The target is a PIN domain-containing protein from Cellulomonas, shown here as a sequence that may be only one domain of it: MTRFAIDAPVAVGLVRAEVVVPPEHSLVGPGVLRSDALALLREEVLRGERTRREGFADLDGIAMLRIRLLADRVTRRVAWQLADQVPWADVRRAEYLAVARLQGDVLVSADDALRAGASAVGIATADVADLRSALG

The binder is a nanobody, and its starting sequence is: EVQLVESGGGLVQPGGSLRLSCTTSTSISRFYVIGWYRQAPGKQRELVASILSAGVKVYADSMKGRFTISRDNARNTVFLEMNNLTTEDTAVYYCNAKERLSDDDDLEYWGQGTQVTVSS

Predicted starting complex, target first:
């Protein structure tokens, strides 16, 4: 039973791979994850890397992904505190750390800045490949 | 009562290797994470390596490539293989396990620790 904190690129990757999250494991993320996924998908379409139809399909997949999203008062306060500790000027990235601290067992991301911030505040990280192996 | 018992510590020369063992008095499947911490004199206790219930392994950055964590669920034992040891690895190594009670609450268990000394 493992709670995986993920970022938007990982969530999009799981949707595209049609990964089914086993009931004994769970995904968690900040509320901002959905906005970050939207931005990521739209940028890919604008760059011609995916069609608008593919982008909308991925967006629908994000809406259907079994994930717990946190955006409460405690999560926001922890995000502020962690941004101070790293330190970062950007609290939005720190929301991912806050969710990992509060409700995650490990943070899964390929983003170097997010992983470096996790290391700076003592949040355990794992690779996307490790997540894919654990989920099946 | 949950008990974690470490063994395998000792004196080793720089460049040497040791294998630590942690045997639990209960099924390892009870814990969502089990692993190793260490504490050198005058320093804060720090994570070395851990295994999550999903089988995901986590290492502190400085230990990657030198240390390997593994488990034997049938024997309720977690291992830490430490290679290419340096004097900076001298510390008391503690087994640690966590059991989830609820979404917001867990129980934490510690072993007594095993001394690892890397000295010429």
């Amino acid at each position: 039973m493992t709670r995986f904190a993920i970022d938007a690129p990982v969530a999009v990757g799981l949707v595209r791979a049609e990964v089914v999250v086993p009931p004994e494991h769970s995904l968690v993320g900040p509320g901002v994850l959905r906005s970050d996924a939207l931005a990521l998908l739209r940028e890919e379409v604008l760059r011609g890397e995916r069609t608008r139809r593919e982008g909308f399909a991925d967006l629908d997949g994000i809406a259907m992904l079994r994930i717990r999203l946190l955006a409460d008062r405690v999560t926001r306060r922890v995000a502020w505190q962690l941004a101070d500790q790293v330190p970062w000027a950007d609290v939005r990235r720190a929301e991912y750390l806050a969710v990992a601290r509060l409700q995650g067992d490990v943070l899964v991301s390929a983003d170097d800045a997010l992983r470096a911030g996790a290391s700076a505040v003592g949040i355990a990280t794992a690779d996307v490949a490790d997540l894919r192996s654990a989920l099946g | 009562e949950v008990q974690l018992v470490e063994s395998g510590g000792g004196l080793v020369q720089p460049g040497g290797s040791l294998r630590l063992s942690c045997t639990t008095s209960t099924s390892i499947s009870r814990f969502y994470v089990i692993g190793w911490y260490r504490q050198a004199p005058g320093k804060q206790r720090e994570l070395v390596a851990s295994i999550l219930s999903a089988g995901v392994k986590v290492y502190a950055d400085s230990m990657k490539g030198r240390f390997t964590i593994s488990r034997d669920n049938a024997r309720n034992t977690v291992f830490l293989e430490m290679n290419n040891l340096t004097t900076e690895d001298t510390a008391v190594y503690y087994c640690n396990a966590k059991e989830r009670l609820s979404d917001d609450d867990d129980l934490e268990y510690w072993g007594q620790g095993t001394q690892v000394t890397v000295s010429s």

Residues are numbered straight along each chain, not by an antibody scheme. The structures and effects described here are all computed, by comparing how favorably a structure prediction model judges each interface, and none has been measured.

## Trial 1: Y32->L / L52->W

Y32->L in CDR1 and L52->W in CDR2 make a variant whose modelled interface deteriorates, so the starting design remains the parent. In the parent, Y32 rests against the target's D105, while L52 touches T2, D105 and V106. In the variant, L32 turns to M1, and W52 keeps D105 and V106 but loses T2. The neighboring A54 also loses its backbone hydrogen bond to T2. New contacts from K57 and K64 to the target's D130 and D127 don't make up for this. One likely reason is that tryptophan is too bulky for leucine's place, though the two substitutions can't be separated.

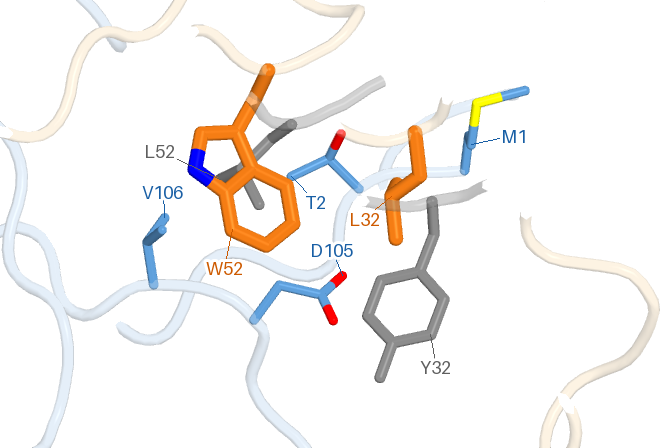
Close-up of Y32->L / L52->W, with the old side chains in gray, the new ones in orange and the target's M1, T2, D105 and V106 in blue. Each close-up shows one of several predicted models, with close polar atoms joined by dashes; the text counts only contacts that most of the models share.

## Trial 2: V56->N

V56->N, a single substitution in CDR2, is predicted to be very harmful, and the parent is kept. V56 lies against the target's F4 and D130. With asparagine there, the model no longer settles on a trustworthy placement, so there are no new contacts to compare. The probable cause is polarity: valine suits the aromatic face of F4, whereas asparagine brings a polar group that gains little from it.

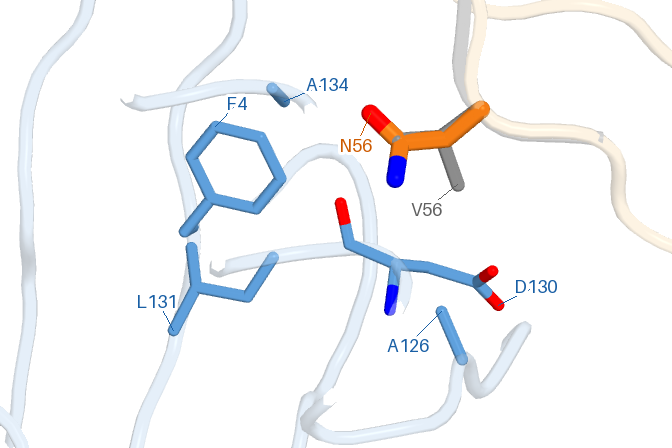
Close-up of V56->N laid onto the parent's pose, with the target's F4, A126, D130, L131 and A134.

## Trial 3: R100->I

Replacing an arginine in CDR3, R100->I is expected to give a much weaker binder, and the parent doesn't change. R100 forms a salt bridge with the target's D105 and also lies along R3, despite the like charge there. Isoleucine can fill some of the space but can't pair with an acid. Losing that charge pair is the simplest explanation for the size of the drop, although the variant has no reliable pose in which to check it.

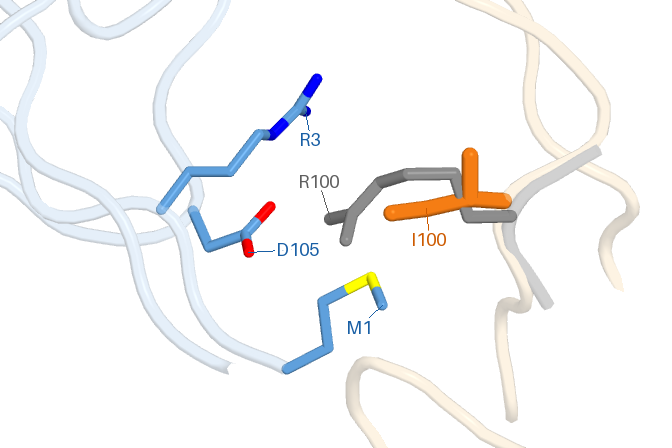
Close-up of R100->I laid onto the parent's pose, with the target's M1, R3 and D105.

## Trial 4: Y32->F

Y32->F removes one hydroxyl group from CDR1, and the modelled interaction stays about the same. The variant isn't carried forward. Y32 touches the target's D105, and F32 does too. The hydroxyl has no hydrogen bond to the target in the parent, which probably explains why its removal is harmless.

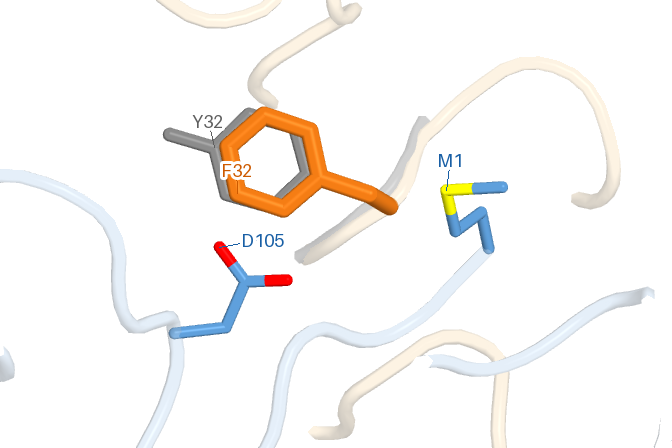
Close-up of Y32->F, with the target's M1 and D105.

## Trial 5: L52->D / D104->N

With L52->D in CDR2 and D104->N in CDR3, the modelled interaction gets far weaker, and the parent holds. L52 sits against the target's T2, D105 and V106, and D104 makes a hydrogen bond to Q103. Neither replacement has a contact that can be relied on, because the predicted complex loses its definition. Aspartate at position 52 would put a negative charge near the target's own D105 and give up a greasy contact with V106, a plausible source of trouble. What D104->N contributes can't be told from this pair.

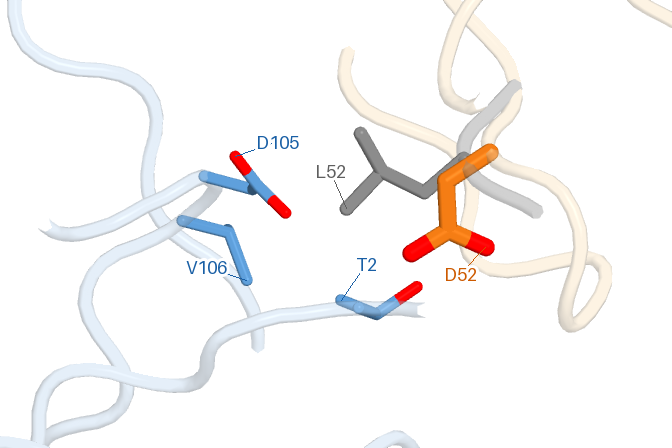
Close-up of L52->D laid onto the parent's pose, with the target's T2, D105 and V106.

## Trial 6: V58->P / D103->W

V58->P in CDR2 and D103->W in CDR3 form a variant that is expected to be a weaker binder, so the parent stays in place. In the parent, V58 touches the target's A124. D103 forms a salt bridge with R68, and its backbone hydrogen-bonds to R3 and Q103.

The new residues actually touch more of the target. P58 reaches V106 as well as A124, and W103 spreads over M1, R3, S26, V28, R68 and Q103. Yet L52 and A54 lose contacts with T2, and S53 loses its hydrogen bond to the backbone of M1. The large tryptophan may gain its surface at the expense of the CDR2 contacts, but proline could share the blame.

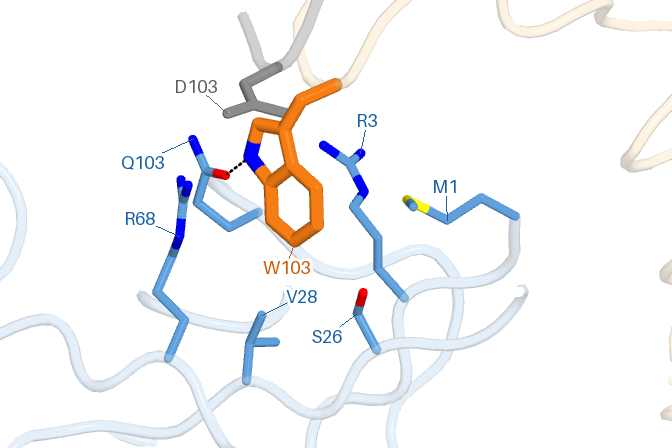
Close-up of D103->W, with the target's M1, R3, S26, V28, R68 and Q103.

## Trial 7: Y32->R / A54->Y

Y32->R in CDR1 together with A54->Y in CDR2 is predicted to be very harmful, and the parent is unchanged. Y32 lies against the target's D105. A54 is small and closely surrounded: it touches T2, F4 and H25, and its backbone hydrogen-bonds to T2. The variant has no dependable pose. Tyrosine is much larger than alanine, so crowding at position 54 is a reasonable suspicion, but the effect of Y32->R is not isolated.

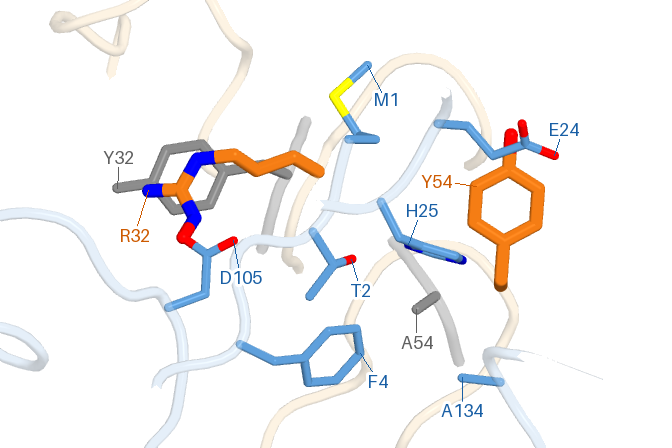
Close-up of Y32->R / A54->Y, with the target's M1, T2, F4, E24, H25, D105 and A134.

## Trial 8: Y32->H / V58->H

Two histidines enter here, Y32->H in CDR1 and V58->H in CDR2, and the modelled interface deteriorates badly. The parent remains. Y32 contacts the target's D105, and V58 contacts A124, a small nonpolar residue. Histidine is more polar than valine and probably a poorer neighbor for A124. That is only a partial account, since both positions change and the model offers no firm placement for either.

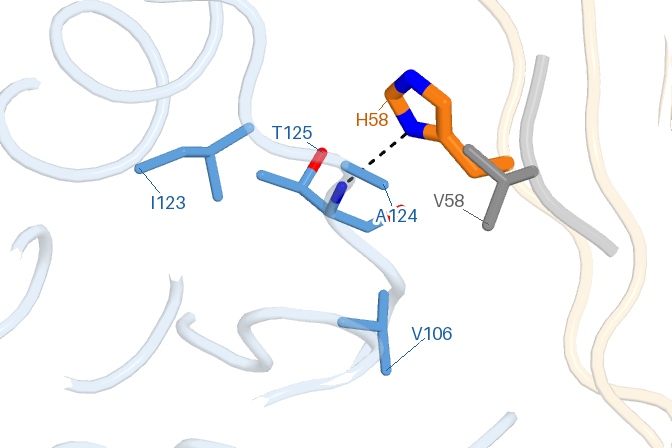
Close-up of V58->H, with the target's V106, I123, A124 and T125.

## Trial 9: R100->Y

R100->Y puts an aromatic residue in place of the CDR3 arginine, and the predicted result is a much weaker interaction. The parent is retained. The original side chain pairs with the target's D105 and rests on R3. Tyrosine is large enough to cover surface but carries no positive charge, so it can't replace the salt bridge. As with isoleucine at this position, the missing charge is the likeliest explanation, and the pose is again too uncertain to show more.

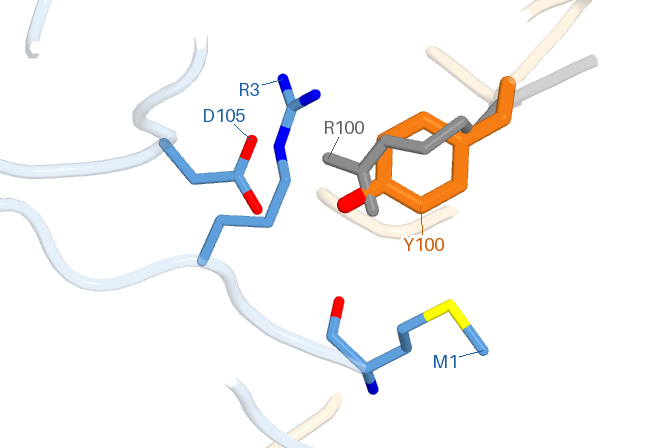
Close-up of R100->Y laid onto the parent's pose, with the target's M1, R3 and D105.

## Trial 10: D103->R

D103->R reverses a charge in CDR3, and the modelled interface improves, making this variant the new parent. On the face of it the contacts argue against that. D103 has a salt bridge with the target's R68, whereas R103 places a like charge near it. The backbone hydrogen bond to R3 survives, and the one to Q103 goes. What arginine adds is length, and its side chain now lies against both R68 and Q103. That broader cover may help, but the contacts don't fully explain the gain.

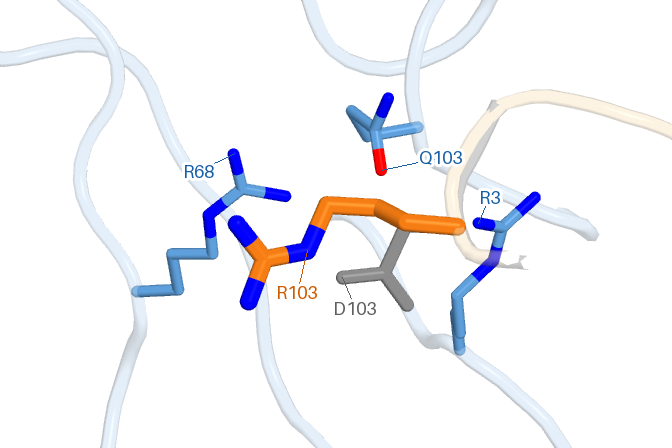
Close-up of D103->R, with the target's R3, R68 and Q103.

## Trial 11: R100->Q / R103->Y

Both CDR3 arginines are replaced in R100->Q / R103->Y, and the variant is expected to be a far weaker binder than the parent, which stays. In this parent, R100 holds its salt bridge with the target's D105 and also hydrogen-bonds to the backbone of M1. R103 covers R68 and Q103. Glutamine can still form hydrogen bonds but has no charge to offer D105, which fits the earlier losses at position 100. How much R103->Y adds is unknown.

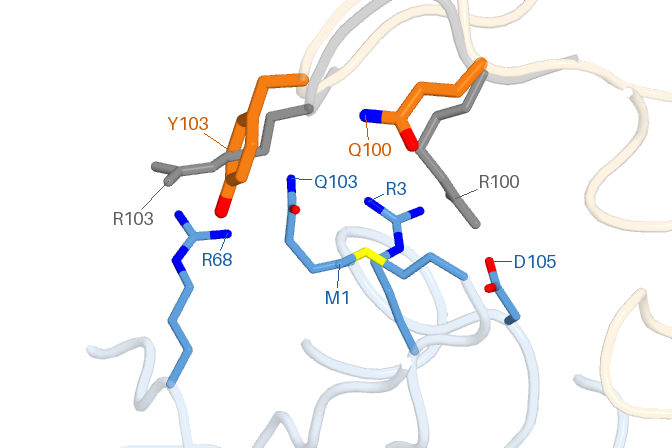
Close-up of R100->Q / R103->Y laid onto the parent's pose, with the target's M1, R3, R68, Q103 and D105.

## Trial 12: Y32->V / V58->L

Y32->V in CDR1 and V58->L in CDR2 are predicted to be helpful as a pair, and the variant becomes the parent. V32 leaves the target's D105 and settles against M1, a nonpolar partner. L58 stays on A124, as valine did, with a slightly larger greasy side chain. Elsewhere, S53 gains a hydrogen bond to the backbone of T2, while D61 loses one to S119. Better nonpolar matching could account for the improvement, but nothing here says which substitution matters more.

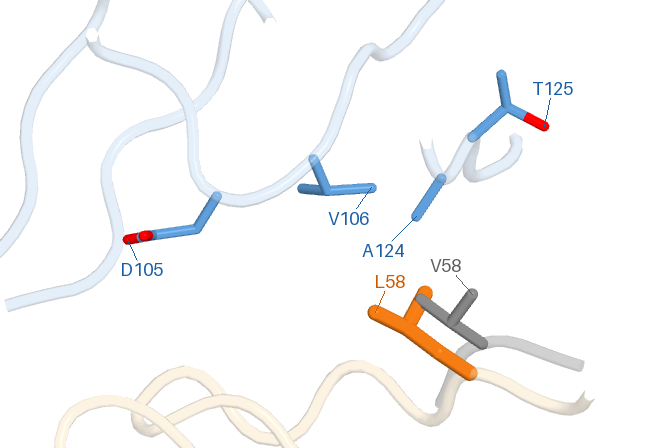
Close-up of V58->L, with the target's D105, V106, A124 and T125.

## Trial 13: S53->N / L107->I

S53->N in CDR2 and L107->I in CDR3 leave the modelled interaction essentially level, and the parent is not replaced. S53 hydrogen-bonds to the backbone of the target's M1 and T2 and to the side chain of T2. N53 keeps the bond to M1 and its contact with that residue, but loses both bonds to T2. Position 107 has no steady contact with the target before or after. Perhaps the link to M1 is the one that counts, since losing the others costs nothing visible.

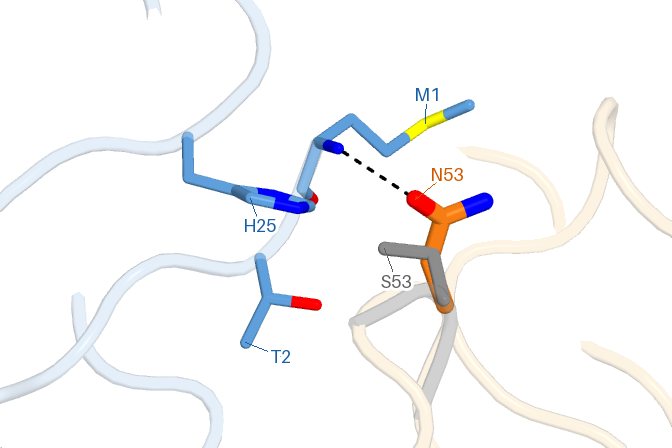
Close-up of S53->N, with the target's M1, T2 and H25.

## Trial 14: V33->A / S53->N

V33->A in CDR1 joins S53->N in CDR2, and this variant is expected to be a stronger binder, so it takes over as the parent. N53 again holds the backbone of the target's M1 and gives up its bonds to T2. Position 33 has no steady contact with the target in either form. The contacts therefore don't explain the gain. The smaller alanine might ease the packing within the nanobody, but that is a guess, and the pair can't be split.

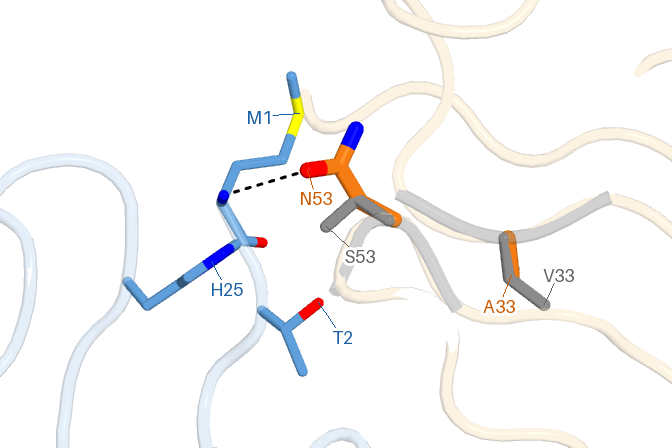
Close-up of V33->A / S53->N, with the target's M1, T2 and H25.

## Trial 15: N53->V / R100->N

N53->V in CDR2 and R100->N in CDR3 make the modelled interface deteriorate severely, and the parent is kept. N53 hydrogen-bonds to the backbone of the target's M1, which valine's side chain can't do. R100 bonds to the same backbone and pairs with D105, and asparagine is shorter and uncharged. Either loss could hurt, and the lost charge matches every other replacement tried at position 100.

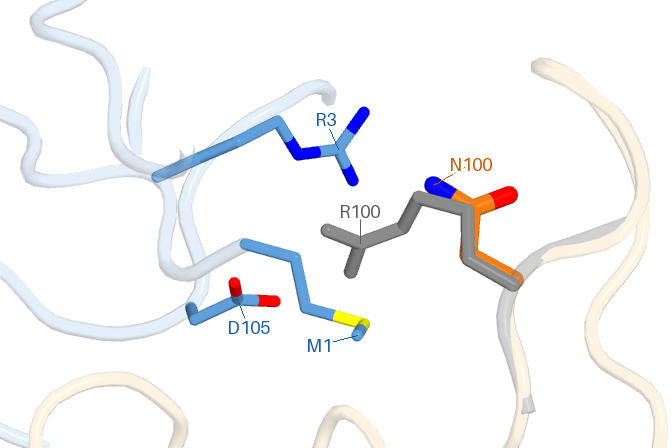
Close-up of R100->N laid onto the parent's pose, with the target's M1, R3 and D105.

## Trial 16: N53->E / A54->N

Two neighbors in CDR2 change in N53->E / A54->N, which is predicted to be very harmful, leaving the parent as it was. N53 holds the backbone of the target's M1, and A54 fits against T2, F4 and H25. Glutamate adds a negative charge, and asparagine is bulkier and more polar than alanine. The second change may disturb the close fit around A54, but the two effects are not separated and no clear pose emerges.

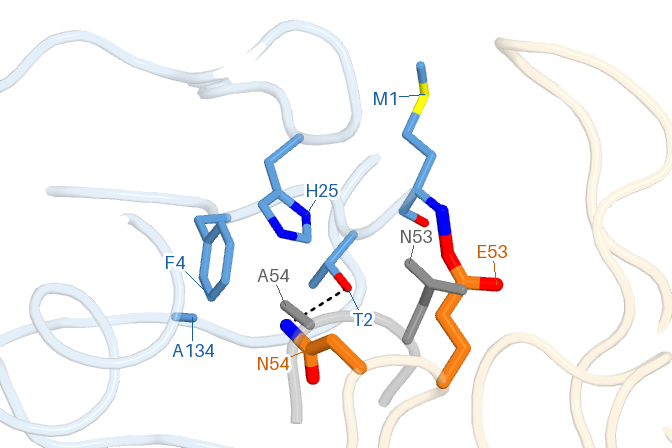
Close-up of N53->E / A54->N, with the target's M1, T2, F4, H25 and A134.

## What this target wants from a binder

The overall best is the V33->A / S53->N variant from trial 14, which also carries D103->R, Y32->V and V58->L. Its modelled interface is far better than that of the starting design: EVQLVESGGGLVQPGGSLRLSCTTSTSISRFVAIGWYRQAPGKQRELVASILNAGVKLYADSMKGRFTISRDNARNTVFLEMNNLTTEDTAVYYCNAKERLSRDDDLEYWGQGTQVTVSS

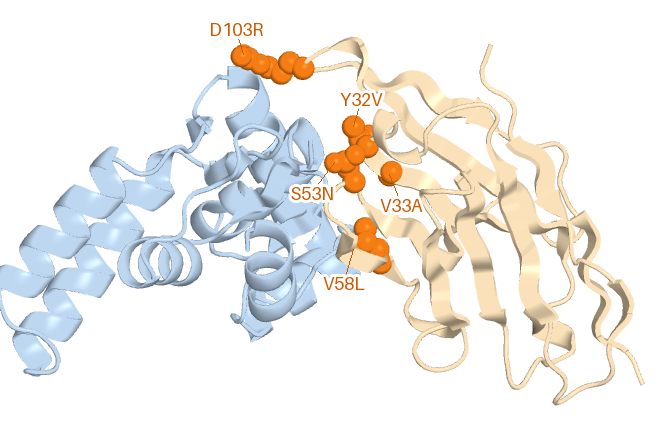
The whole final complex, with the target in pale blue, the binder in pale orange and the side chains that differ from the start as orange spheres.

The predictions favor an arginine at position 100 above all. It pairs with the target's D105, and isoleucine and tyrosine each fail there alone, while glutamine and asparagine fail in company.

In CDR2, they favor compact, nonpolar side chains. V56 suits the target's F4, and asparagine there is costly on its own. L52 meets T2, D105 and V106, and both variants that replace it do worse, though always with a partner change. Alanine at 54 seems best left small. Leucine at 58 looks suitable against A124, while proline and histidine appear only in weaker pairs. At 53, a side chain that can hydrogen-bond to the backbone of M1 seems useful. Serine and asparagine both do so, and the pairs carrying valine or glutamate lose badly.

Position 103 favors arginine, even beside the target's R68, for reasons the contacts leave partly open. Position 32 is more forgiving: phenylalanine matches tyrosine, and valine appears in a better pair. The thing to avoid is giving up the charge at 100, or putting polar or bulky groups into the snug CDR2 surface.